User: Which surface of this YkgJ family cysteine cluster protein does my 66-residue minibinder cover?

Target: MIFDKNFSYAFDENACEKCGGKCCTGESGNIFASKEELEVLRKHLNLESKEFAEKYLRKVGFKMSFKEVECEDGFACIFFDTQKRNCSIYDFRPKQCRTFPFWEYFKTHQKELEKECIGICYLS

Starting binder: GEEEMYEYMLEKFIYEMTAKGLMDEEEAREVFEFYYDEMVEIAGGNEEALEEEFEDFLDFIEFQFN

Co-folded model of the target and the binder:
Amino acid sequence: MIFDKNFSYAFDENACEKCGGKCCTGESGNIFASKEELEVLRKHLNLESKEFAEKYLRKVGFKMSFKEVECEDGFACIFFDTQKRNCSIYDFRPKQCRTFPFWEYFKTHQKELEKECIGICYLS
Amino acid sequence: GEEEMYEYMLEKFIYEMTAKGLMDEEEAREVFEFYYDEMVEIAGGNEEALEEEFEDFLDFIEFQFN
């Protein structure tokens, strides 16, 4: 069970075993990463910047999002391993993915959070 | 104003691109002029938002030319 003092709910990380990657699949969305996060990941993958961007990134305004692939569940992040049903770059996840489900947005959109995560436990 | 923000962003972009060896001044000016209207559109007329879009733009260009 993971807690964050700024949130009224906790996260049961053991629920992910049943989940099968809901946070990485479903409706199309954007996964943004900082320049620094992308550089660390690029070096880990041993790719040149142009190759990395062409293979894994798409432009959204002037931000770079991870690409998606179509799957039975709708869309999946390009780094989601559909066989193991987990993230292939888990240790290099950008902040957006590392802080899920503890996002400010979900403080006022809990119905949407419940769709994305089965491990939410309300406190009090 | 808007004119001052444009000149500031352009001068900073030219400096950073030439210092990093990514493009010469003429090329940098052309690239900036090509993308400037998009930055303004995304910012929606808010000067603080335009500064934020410019920082994103710098990161974007670095990935395109590295």

Advisor: It covers a target loop carrying Phe62, the flanking strand residues Lys59, Lys63 and Met64, and a helical patch including Lys35, Leu38 and Phe52. All structures and binding effects here are computed, with nothing measured. Each round is compared with the reference, the best design so far.

User: Binder Glu38 forms a salt bridge with target Lys59 and rests against Phe62. With leucine in its place, would the complex be more or less stable?

Advisor: Less stable, by prediction. No reliable binding arrangement emerges, possibly because leucine cannot pair with the lysine's positive charge.

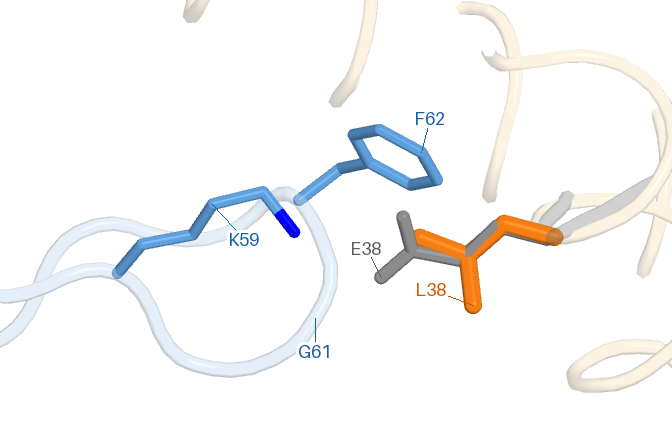
Leucine (orange) in place of binder Glu38 (gray), overlaid on the earlier pose, with target Lys59, Gly61 and Phe62 (blue). These views use one predicted model apiece and draw its polar contacts as dashes; some don't hold up in repeat predictions, and the text doesn't count them.

User: Binder Asp56 contacts target Phe62 and pairs with Lys63, while binder Phe60 meets target Lys59, Phe62 and Met64. Verdict on glutamine in place of Asp56 plus isoleucine in place of Phe60?

Advisor: Predicted to be detrimental. The binder's placement becomes uncertain, and either replacement could be responsible.

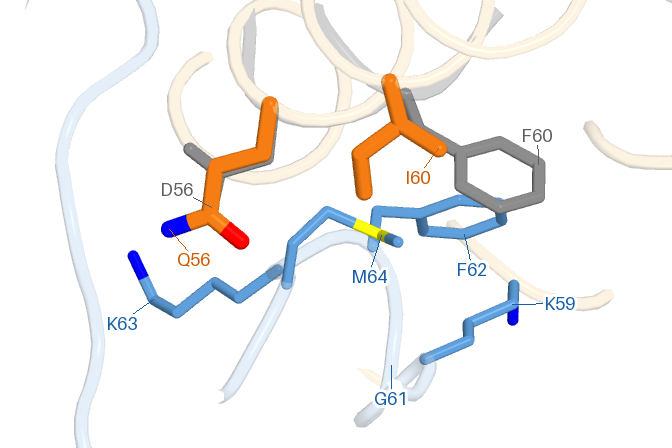
Binder Gln56 and Ile60 overlaid on the earlier pose, near target Lys59, Phe62, Lys63 and Met64.

User: How does the binder fare with only glutamine in place of Phe60?

Advisor: It is expected to bind more weakly than the reference, with no dependable pose. A polar amide probably covers this greasy patch less well than a ring.

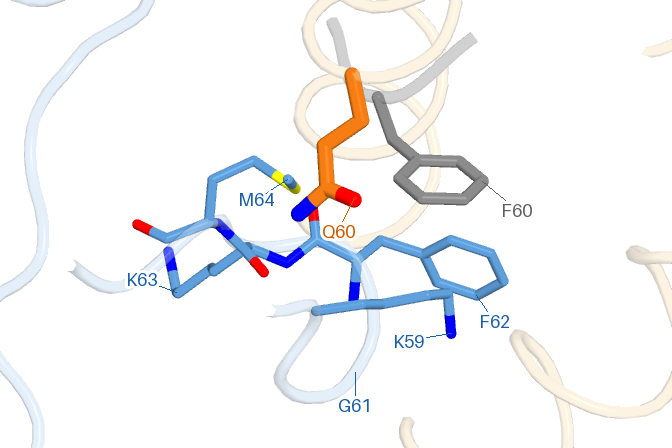
Binder Gln60 overlaid on the earlier pose, near target Lys59, Phe62 and Met64.

User: Would arginine in place of that same Phe60 make the complex more or less stable?

Advisor: Less stable in the model, and its contacts are unresolved. Besides removing the ring, arginine may bring unwelcome positive charge near the target's lysines.

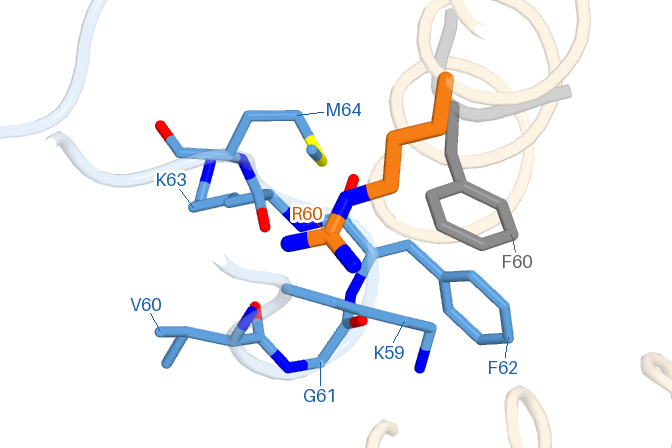
Binder Arg60 overlaid on the earlier pose, near target Lys59, Phe62 and Lys63.

User: And the verdict on aspartate in place of Phe60?

Advisor: Detrimental, the prediction says, again without a clear placement. With neither charge helping, the position seems to need hydrophobic or aromatic surface.

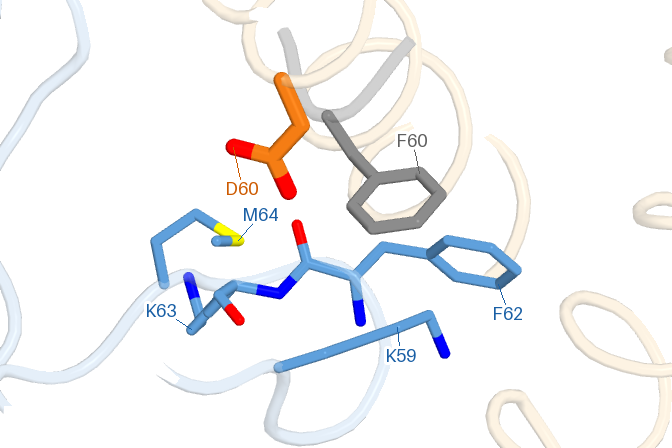
Binder Asp60 overlaid on the earlier pose, near target Lys59, Phe62 and Met64.

User: Binder Asn66 grazes target Ser49. Describe binding with glutamine in place of Asn66 and tyrosine in place of Phe60.

Advisor: This variant is predicted to bind more tightly and becomes the reference. Tyr60 keeps the old ring's contacts, Gln66 hydrogen-bonds to target Glu39, and binder Phe63 gains contact with target Met64. The preserved ring and longer amide may both contribute, but their effects cannot be separated.

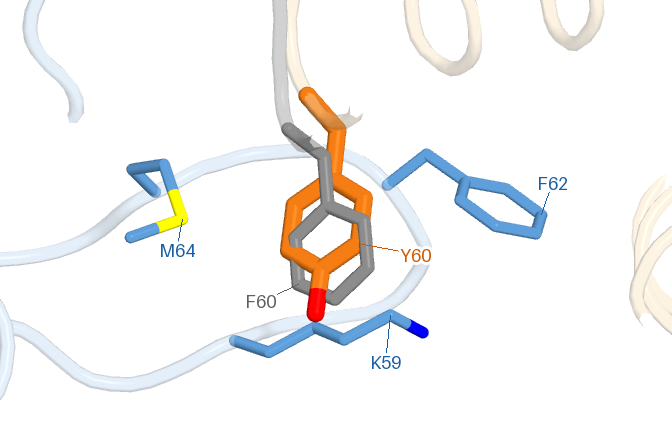
Tyrosine in place of binder Phe60, with target Lys59, Phe62 and Met64.

User: Binder Tyr35 and Asp56 both lean on target Phe62, and the aspartate also touches target Lys63. What happens to the complex with valine in place of Tyr35 and tryptophan in place of Asp56?

Advisor: It is computed to be far less stable, with no trustworthy pose. Valine may leave a gap, or tryptophan may crowd the target loop.

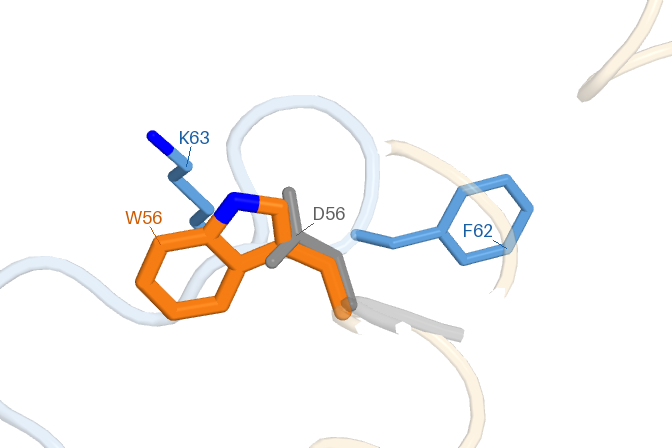
Binder Trp56 overlaid on the earlier pose, near target Phe62 and Lys63.

User: Binder Phe65 has no consistent contact with the target. Verdict on tyrosine in its place?

Advisor: Beneficial by prediction, so Tyr65 is carried forward. It has no lasting target contact either, so the interface does not explain the gain.

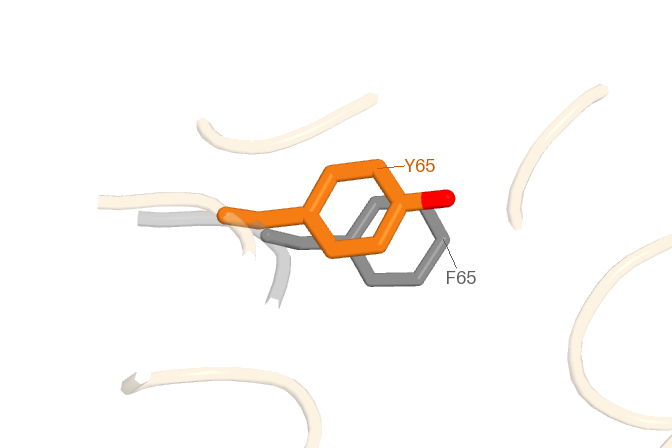
Tyrosine in place of binder Phe65, with no target residue near enough to draw.

User: Binder Gln64 only brushes target Lys50, Ala53 and Met64. How does methionine in its place compare?

Advisor: Modelled binding is tighter, making this the new reference. The binder's methionine settles against target Lys50 and Ala53, while binder Phe63 trades target Lys35 for Arg42. A flexible nonpolar chain probably suits the alanine's methyl group and the lysine's hydrocarbon stem.

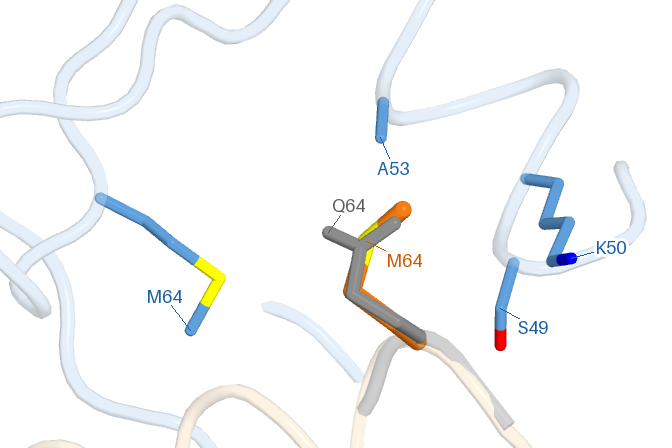
Methionine in place of binder Gln64, with target Ser49, Lys50, Ala53 and Met64.

User: Binder Asp56 now touches target Phe62 and forms a salt bridge with Lys63. Is the complex more or less stable with valine in its place?

Advisor: Far less stable, according to the model, which cannot place the binder reliably. Valine branches close to the backbone, which may strain the helix or fit poorly against the target.

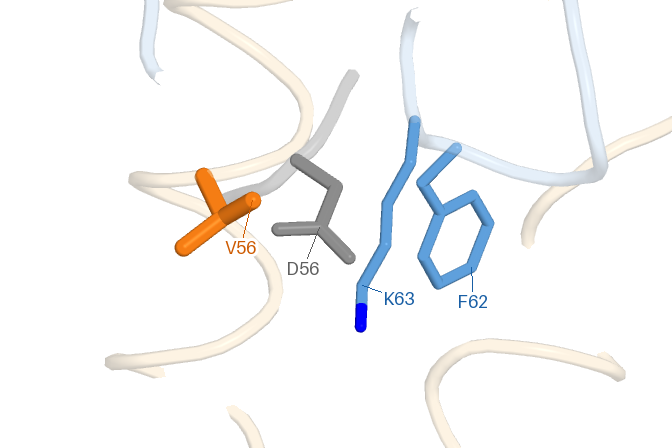
Valine in place of binder Asp56, with target Phe62 and Lys63.

User: Binder Ile42 lies against target Gly61 and Phe62. Verdict on leucine in its place?

Advisor: Neutral in the prediction, so Ile42 stays. Leucine reaches the same residues, suggesting that either hydrophobic shape serves.

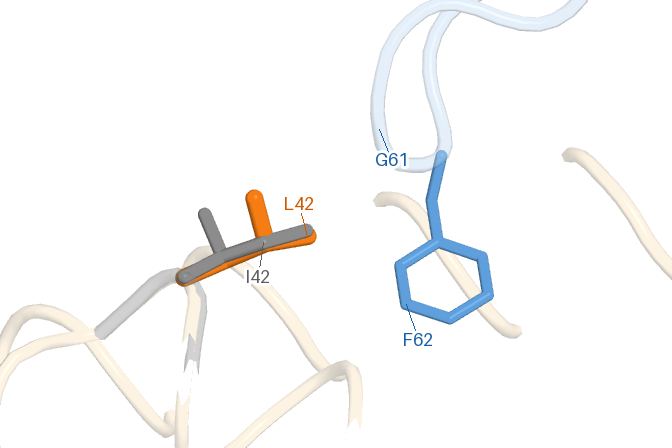
Leucine in place of binder Ile42, with target Gly61 and Phe62.

User: Binder Glu53 skims target Phe62. Describe binding with glutamine in its place.

Advisor: It is expected to bind much as the reference does, and is not kept. Glutamine remains just as peripheral, so this charge probably matters little.

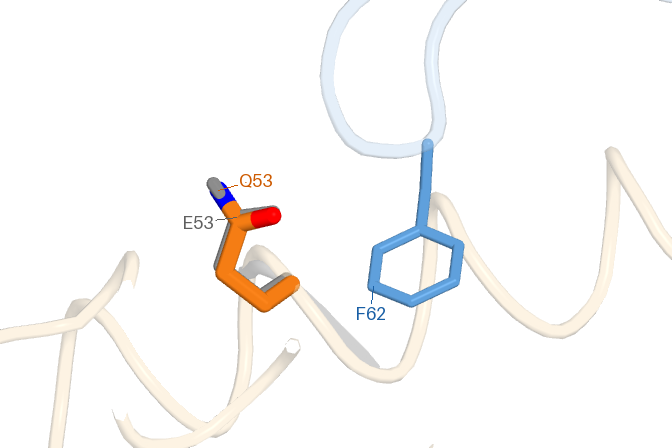
Glutamine in place of binder Glu53, with target Phe62.

User: Would alanine in place of Asp56, the neighbor of target Phe62 and Lys63, raise or lower the complex's stability?

Advisor: Predicted stability is about equal, and Asp56 stays. Alanine retains target Phe62 but loses Lys63, while binder Phe63 regains target Lys35. The salt bridge therefore looks dispensable, and valine's penalty more likely reflects its shape or weaker preference for helices.

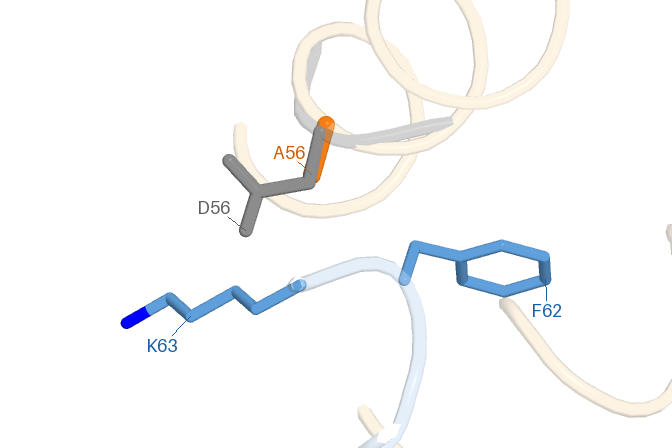
Alanine in place of binder Asp56, with target Phe62 and Lys63.

User: Binder Glu38 engages target Lys59 and Phe62, and binder Gln66 hydrogen-bonds to target Glu39 and Ser49. Verdict on serine in place of Glu38 with glutamate in place of Gln66?

Advisor: Strongly detrimental, as computed, with no settled arrangement. Serine gives up the salt bridge, and the new glutamate may repel target Glu39, but this round cannot apportion the loss.

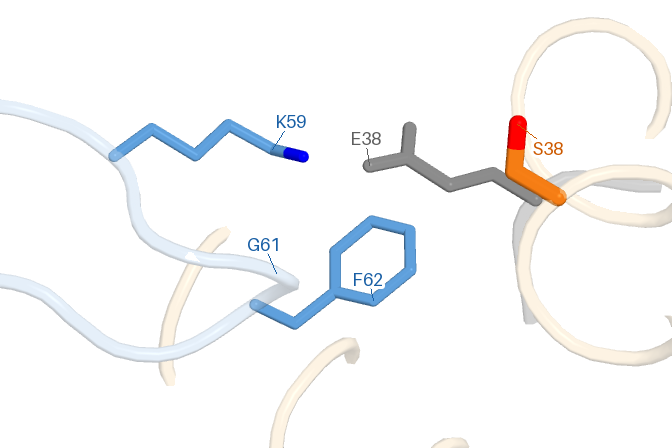
Binder Ser38 overlaid on the earlier pose, near target Lys59, Gly61 and Phe62.

User: Binder Tyr35 and Tyr60 share target Phe62, with Tyr60 also meeting target Lys59 and Met64. How does binding compare with valine in place of Tyr35 and glutamate in place of Tyr60?

Advisor: It is predicted to be far weaker, and the new contacts are uncertain. Removing both rings probably strips cover from target Phe62, though neither replacement is tested alone.

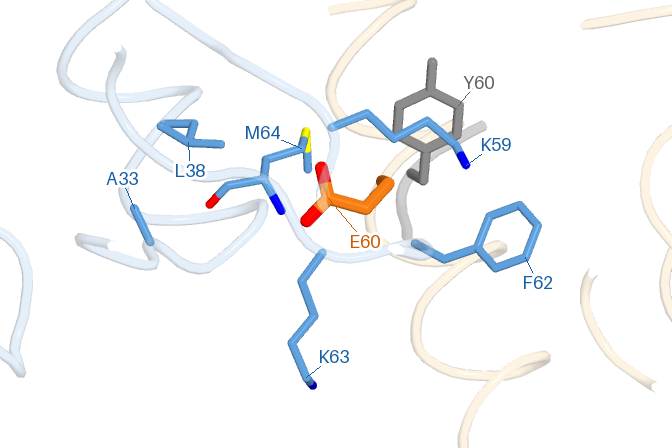
Binder Glu60 overlaid on the earlier pose, near target Lys59, Phe62 and Met64.

User: Binder Glu62 forms a salt bridge with target Lys35, while binder Glu53 hardly reaches target Phe62. Is the complex more or less stable with threonine in place of Glu62 and glutamine in place of Glu53?

Advisor: About equally stable in the model, so the reference stands. Thr62 touches target Lys35 without a charge pair, binder Phe63 joins it there, and Gln53 stays marginal. The salt bridge from binder Asp56 to target Lys63 and the hydrogen bond from binder Gln66 to target Ser49 also disappear, suggesting these polar links are not essential.

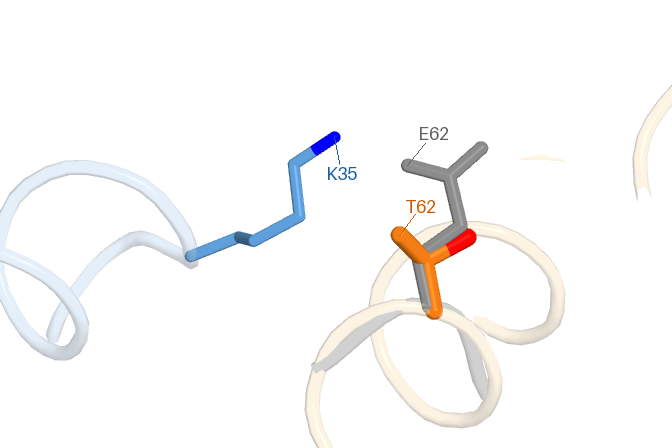
Threonine in place of binder Glu62, with target Lys35.

User: Binder Phe63 nestles among target Leu38, Arg42, Phe52 and Met64, with a backbone hydrogen bond to target Ser49. Verdict on methionine in its place?

Advisor: Predicted to be severely detrimental. Methionine retains only target Leu38. Binder Met64 also loses target Lys50, and binder Gln66 loses its hydrogen bond to target Glu39, so the ring probably anchors this whole end of the helix.

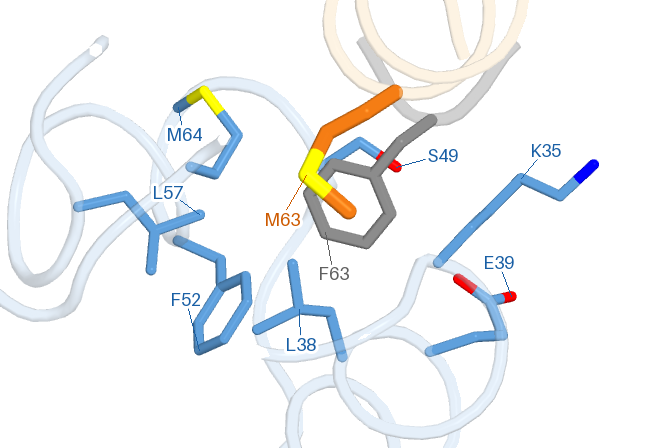
Methionine in place of binder Phe63, with target Leu38, Glu39, Ser49, Phe52 and Met64.

User: Which design comes out best, and what does this target want?

Advisor: The best carries Tyr60, Met64, Tyr65 and Gln66. It is predicted to be far better than the start, with moderate confidence in its interface.

Final binder: GEEEMYEYMLEKFIYEMTAKGLMDEEEAREVFEFYYDEMVEIAGGNEEALEEEFEDFLDYIEFMYQ

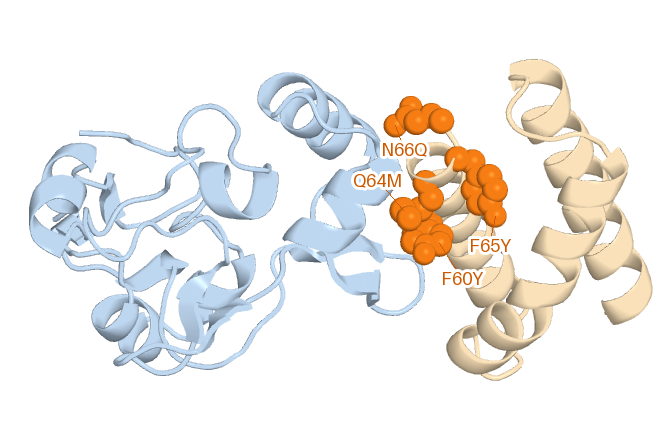
The final complex, with the target pale blue, the binder pale orange and the side chains changed from the start as orange spheres.

The predictions favor aromatic rings at binder positions 60 and 63: tyrosine or phenylalanine at 60 beside target Phe62, and phenylalanine at 63 against target Leu38 and Phe52. Binder Tyr35, Met39, Phe57 and either isoleucine or leucine at 42 complete the hydrophobic surround of target Phe62.

At the edges, they favor binder Glu38 opposite target Lys59 and a methionine at binder position 64 against target Lys50 and Ala53. Binder Gln66 offers a neutral hydrogen-bond partner to target Glu39, although its benefit appears only together with Tyr60. Binder Tyr65 is preferred for no evident reason, while the charges at binder positions 53, 56 and 62 seem optional.

In the binder, the predictions argue against glutamine or charged residues at 60, methionine at 63, leucine at 38 and valine at 56, where aspartate or alanine fits.